# Minibinder design against an Immunity protein 35 domain-containing protein

The target is an Immunity protein 35 domain-containing protein from Pseudonocardiaceae, possibly a single domain of it.

Target sequence: MNQQLTDDLRNVDFTTLVSRFVTDQAPRVFAVVVEYGEQTDAEIIGWGMELPCGAYMVTTDGRNQYVLTEPEHALRYVHSRTNTTPHLVWATPNPDK

Starting binder: GKKEPEYRVIIWIYKDGATDKSPPSDDPDDPLPDEVVRRIPFTVKGISAIDLVAALFDLRADLKSQGIKDVDFKIIDLN

All structures and outcomes here are computed predictions, not measurements, and real binding may differ.

## The binder's sheet and helix

The first candidate, p.Trp12Ile in the binder's first strand, is predicted to be neutral, so the starting design remains the incumbent. Isoleucine packs against target Tyr77 as tryptophan does, which suggests that this contact needs no aromatic ring.

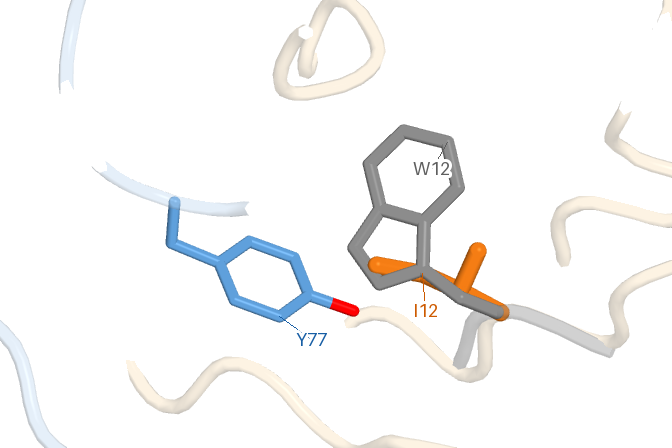
Binder p.Trp12Ile beside target Tyr77, with the old side chain in gray, the new one in orange and target residues in blue. These views use one predicted model apiece and draw its polar contacts as dashes; the text goes by what most predictions agree on, which may be fewer bonds.

Combining p.Trp12Val with p.Val71Tyr in the third strand ranks worse. Valine hardly reaches target Tyr77, and binder Phe57 loses contact with target Tyr56, while Tyr71 keeps the backbone hydrogen bond to target Thr69. Valine may be too short at 12, but the tyrosine could also be responsible.

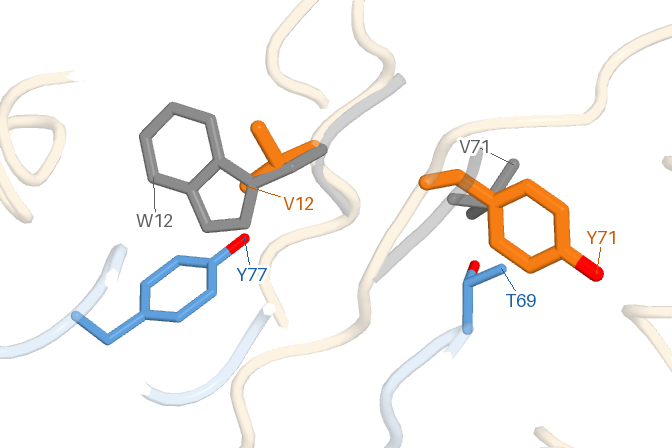
Binder p.Val71Tyr and p.Trp12Val with target Thr69 and Tyr77.

The pair p.Ala18Phe and p.Phe73Leu makes no appreciable predicted difference. Loop position 18 only grazes target Arg76 with either side chain. In the third strand, Leu73 preserves both the backbone pairing and the packing with target Val67, so an aliphatic residue seems adequate there.

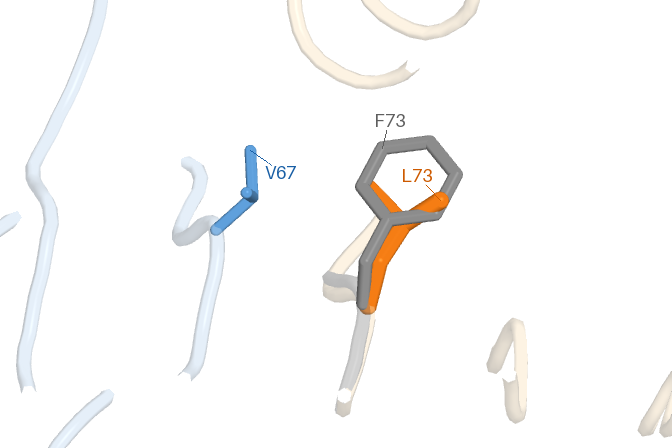
Binder p.Phe73Leu with target Val67.

In the binder's helix, p.Val53Ile ranks level with the incumbent. Both side chains rest on target Tyr56, and the extra carbon brings no evident benefit.

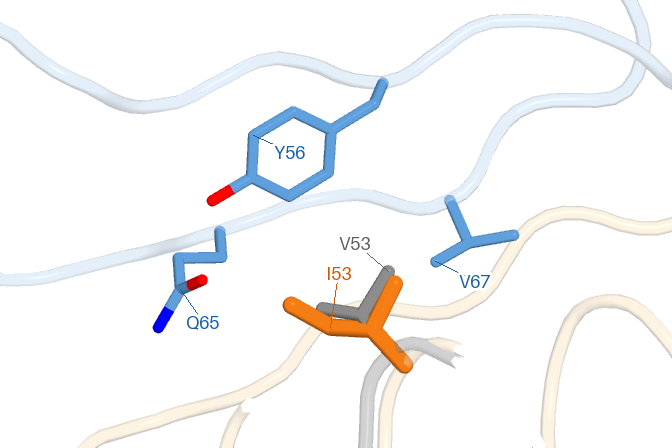
Binder p.Val53Ile with target Tyr56, Gln65 and Val67.

With p.Asp70Arg and p.Phe73Tyr, the binder is far less likely to bind, by the model, which cannot place it reliably. Asp70 forms a salt bridge with target Arg76 in the incumbent, and arginine would put like charges together. Tyrosine also brings a hydroxyl to the nonpolar contact with target Val67. Either could contribute.

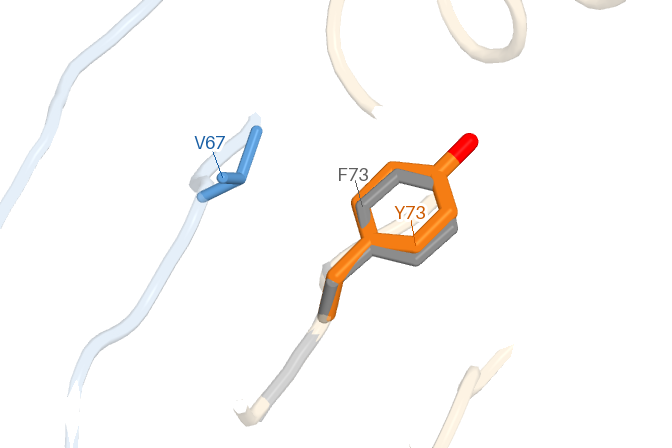
Binder p.Phe73Tyr with target Val67.

## The binder's loop and helix

Together, p.Lys21Ile and p.Ala49Ser give a large predicted gain, and this candidate becomes the incumbent. Loop residue Lys21 has no stable contact with the target, whereas isoleucine packs against target Arg76. Helix position 49 only brushes target Gln65 before and after. Replacing a positive charge with a nonpolar group beside arginine's long side chain is a plausible explanation, although neither mutation is tested alone.

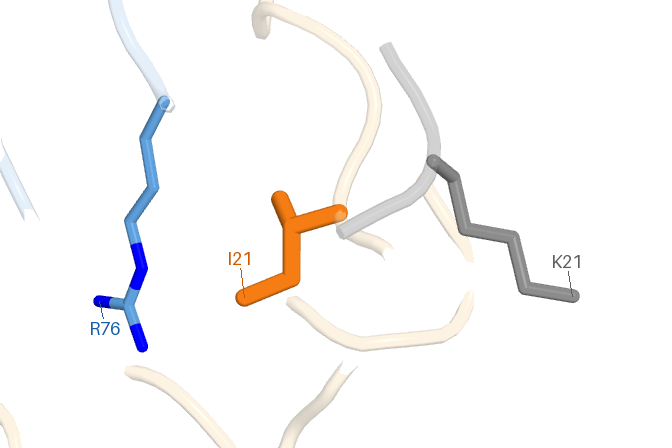
Binder p.Lys21Ile with target Arg76.

A candidate carrying p.Ile21Val and p.Val53Arg is predicted to bind more weakly. Val21 still meets target Arg76, and Arg53 adds a hydrogen bond to its packing on target Tyr56, but binder Leu56 loses contact with target Val67. A long, charged residue may unsettle this nonpolar helix face, or the smaller valine may cover Arg76 less well.

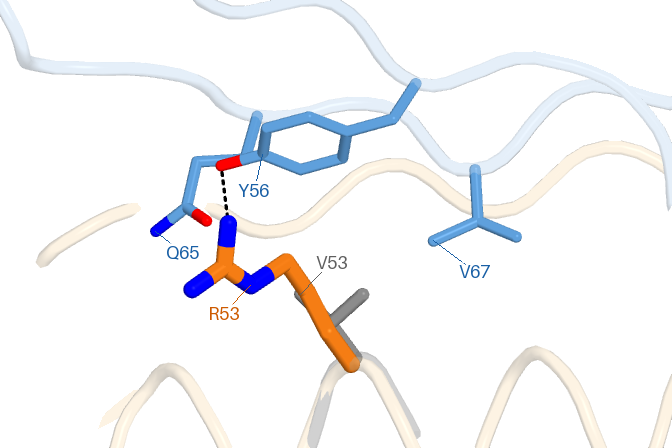
Binder p.Val53Arg with target Tyr56, Gln65 and Val67.

The helix mutation p.Phe57Ile leaves the ranking about the same. Phenylalanine lies across target Leu51, Cys53, Ala55, Tyr56 and Val67, while isoleucine only skims Leu51 and Val67. Binder Arg60 trades its packing on target Thr69 for a hydrogen bond to the backbone of target Leu68. The ring's broad coverage is apparently dispensable when the replacement is hydrophobic.

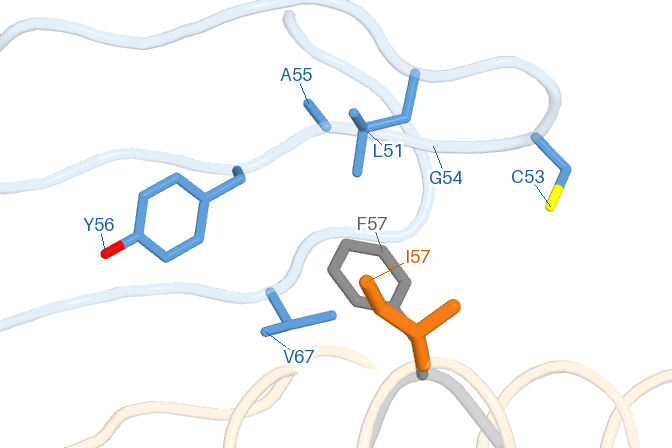
Binder p.Phe57Ile with target Leu51, Cys53, Gly54, Ala55, Tyr56 and Val67.

Pairing p.Ile21Asp with p.Ile75Thr is predicted to be deleterious. Aspartate makes no salt bridge with target Arg76, gives up the packing there and merely grazes target Leu75. In the binder's third strand, Thr75 keeps the backbone pairing with target Gln65 but exchanges packing for a hydrogen bond. Both positions become more polar, and their effects cannot be separated.

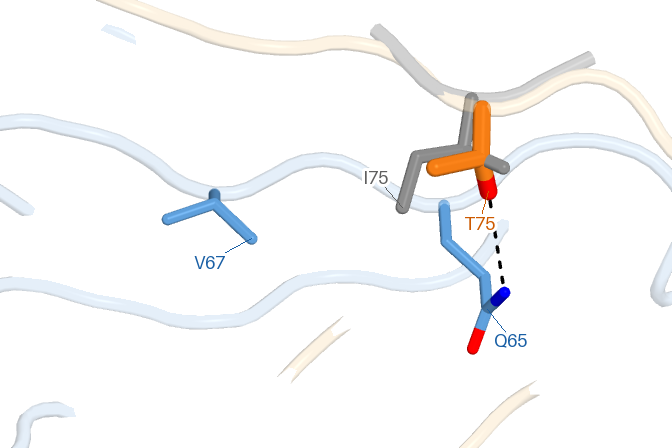
Binder p.Ile75Thr with target Gln65 and Val67.

## Along the second and third strands

The neighbouring mutations p.Ile75Lys and p.Ile76His rank far worse, with no dependable bound structure. In the incumbent, Ile75 pairs with target Gln65, and Ile76 has only marginal contact with target Arg63 and Asn64. Beta-branched residues favor strand geometry, so replacing both may weaken the edge that meets the target.

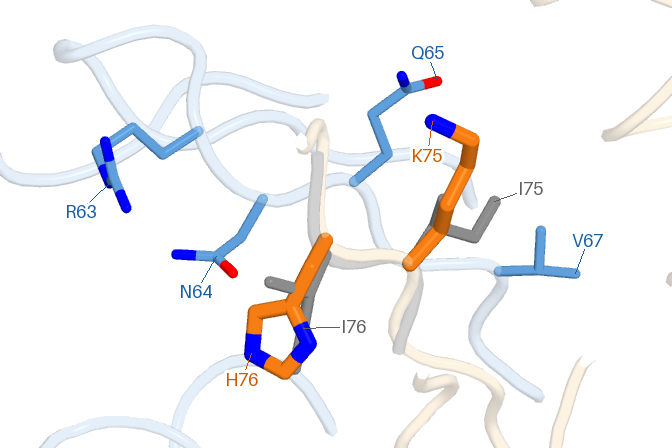
Binder p.Ile75Lys and p.Ile76His with target Arg63, Asn64, Gln65 and Val67.

The combination of p.Ile21Arg and p.Phe73Tyr is a predicted loss. Arg21, like the original lysine, finds no lasting contact, so the packing on target Arg76 disappears. Tyr73 retains its pairing and packing with target Val67. Tyrosine can therefore fit here, which hints that p.Asp70Arg contributes to the earlier, larger drop without clearing tyrosine of a cost.

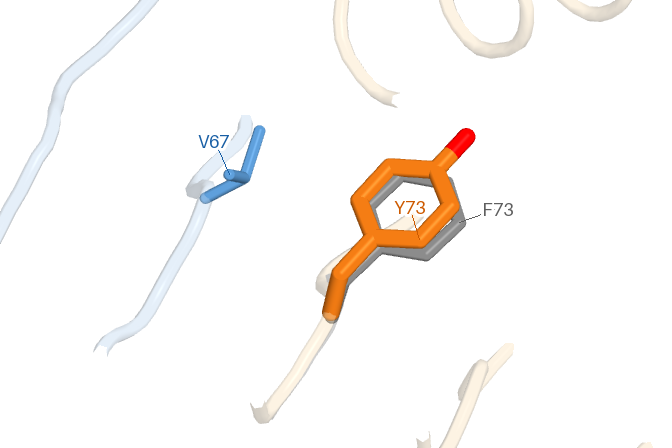
Binder p.Phe73Tyr with target Val67.

In the second strand, p.Thr43Ile makes the binder more likely to bind, by the model, and is carried forward in a new incumbent. Neither residue has a steady contact with the target, so the interface does not explain the result. Isoleucine might support the binder's own fold.

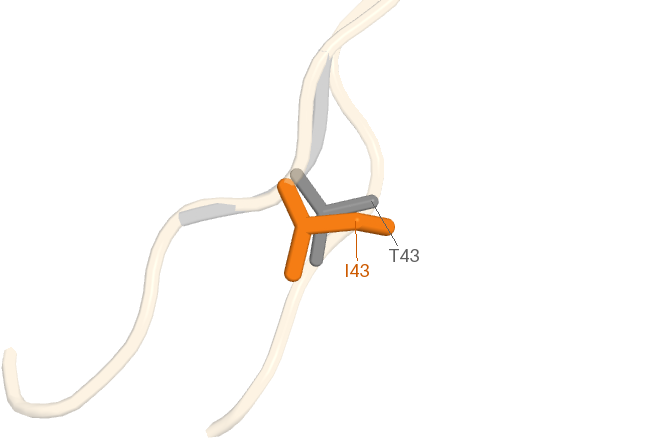
Binder p.Thr43Ile, with no target residue near enough to draw.

A large predicted loss follows from p.Phe57Ser with p.Asp70His. Serine leaves the patch around target Leu51 and Val67 uncovered, and histidine loses the salt bridge to target Arg76, only brushing target Arg63. Binder Leu56 and Arg60 also stop packing on target Val67 and Thr69, respectively. Hydrophobic and electrostatic contacts go together, so neither mutation can take sole blame.

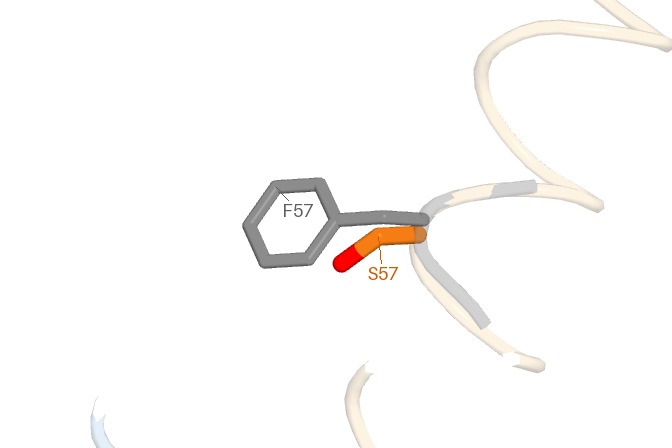
Binder p.Phe57Ser, with the old binder superimposed on the new pose and no target residue near enough to draw.

The second-strand pair p.Arg38Glu and p.Pro41Val is predicted to be beneficial, and both join the incumbent. Neither position holds a contact with the target before or after, leaving the gain unexplained by the interface. Valine restores a backbone NH and suits a strand better than proline, while glutamate changes the binder's charge. Either might help indirectly.

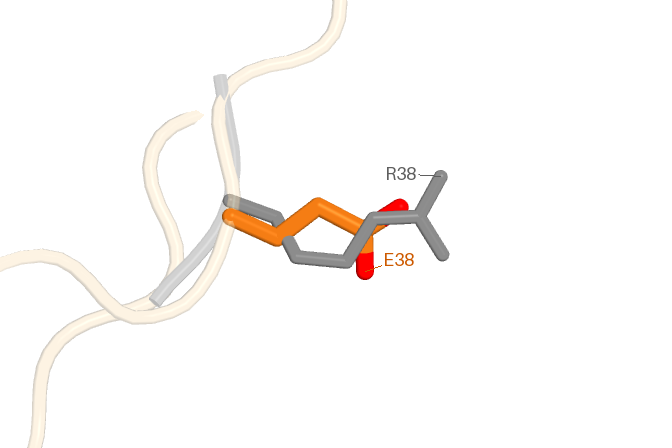
Binder p.Arg38Glu, with no target residue near enough to draw.

## The third strand and its neighbours

Introducing p.Lys69Leu and p.Lys74Phe ranks worse. Loop position 69 stays at the fringe of target Thr69, and Phe74 packs on target Asn64 and Tyr66 just as lysine does. These contacts offer no explanation, though the loss of both charges may matter.

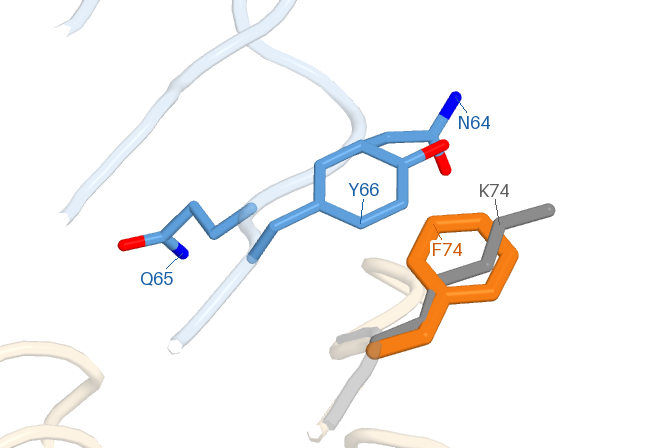
Binder p.Lys74Phe with target Asn64, Gln65 and Tyr66.

The candidate with p.Pro23Leu and p.Ile75Asn is much less likely to bind, by the model, and its position on the target is uncertain. In the incumbent, Pro23 rests against target His79 and Ile75 pairs with target Gln65. Leucine may loosen the loop, and asparagine is a poor strand former, so both are plausible causes.

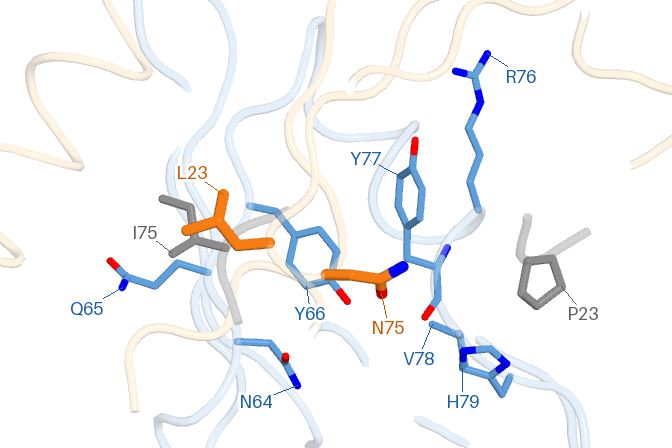
Binder p.Pro23Leu and p.Ile75Asn, superimposed on the earlier pose, with target Asn64, Gln65, Tyr66, Arg76, Tyr77, Val78 and His79.

With p.Phe57Arg and p.Asp72Gln, the binder is predicted to bind far more weakly. Arg57 keeps only target Leu51 from the phenylalanine's patch. In the third strand, Gln72 still packs on target Leu68, His73 and Tyr77 and hydrogen bonds to target Thr69 and His73. It loses aspartate's salt bridge to target Arg76 and hydrogen bond to target Tyr77. The likely cost is a charge added to a nonpolar patch, a charge removed from a complementary site, or both.

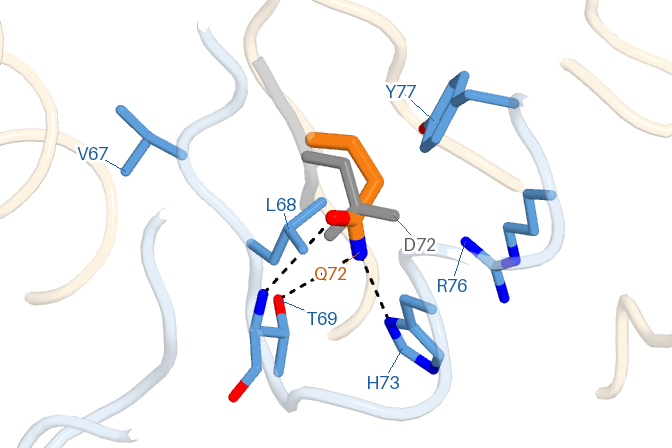
Binder p.Asp72Gln with target Val67, Leu68, Thr69, His73, Arg76 and Tyr77.

On its own, p.Ile75Val is predicted to be neutral, and the incumbent stays. Valine keeps the backbone pairing with target Gln65 but no longer packs against it. That packing thus seems less important than having a nonpolar, strand-favoring residue here.

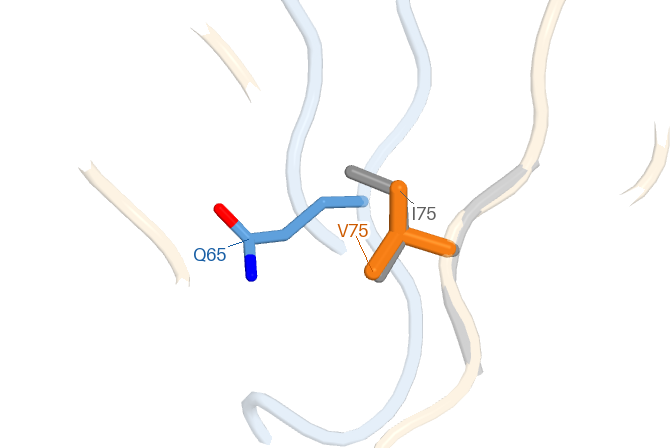
Binder p.Ile75Val with target Gln65.

## The complex as a whole

The best design carries p.Lys21Ile, p.Arg38Glu, p.Pro41Val, p.Thr43Ile and p.Ala49Ser. It ranks far better than the start, and its interface is predicted with confidence.

Final binder: GKKEPEYRVIIWIYKDGATDISPPSDDPDDPLPDEVVERIVFIVKGISSIDLVAALFDLRADLKSQGIKDVDFKIIDLN

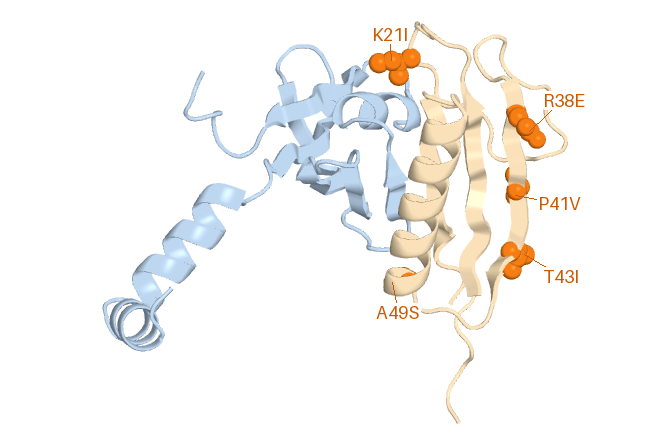
The final complex, with the target in pale blue, the binder in pale orange and side chains that differ from the start as orange spheres.

## What this target wants from a binder

The predictions favor a binder strand that pairs with the target's own, with binder residues 71, 73, 75 and 77 hydrogen bonding through their backbones to target Thr69, Val67, Gln65 and Arg63. Position 73 accepts phenylalanine or leucine, and position 75 accepts isoleucine or valine. Every candidate with tyrosine at 73 or a polar residue at 75 ranks worse, though always alongside another mutation.

Around target Arg76 and Tyr77, the model favors acidic side chains at binder 70 and 72, isoleucine at 21, and tryptophan or isoleucine at 12. Binder Tyr14, Pro23 and Pro24 complete this side of the interface. Against target Leu51, Tyr56 and Val67, it favors a nonpolar helix face, with valine or isoleucine at 53, leucine at 56 and phenylalanine or isoleucine at 57.

The predictions argue against removing either aspartate, placing a charge at 21 or 53, or making 57 polar, although these warnings also rest on paired mutations. They also reward changes to the binder's second strand, which makes no steady contact with the target: Ile43, and Glu38 together with Val41.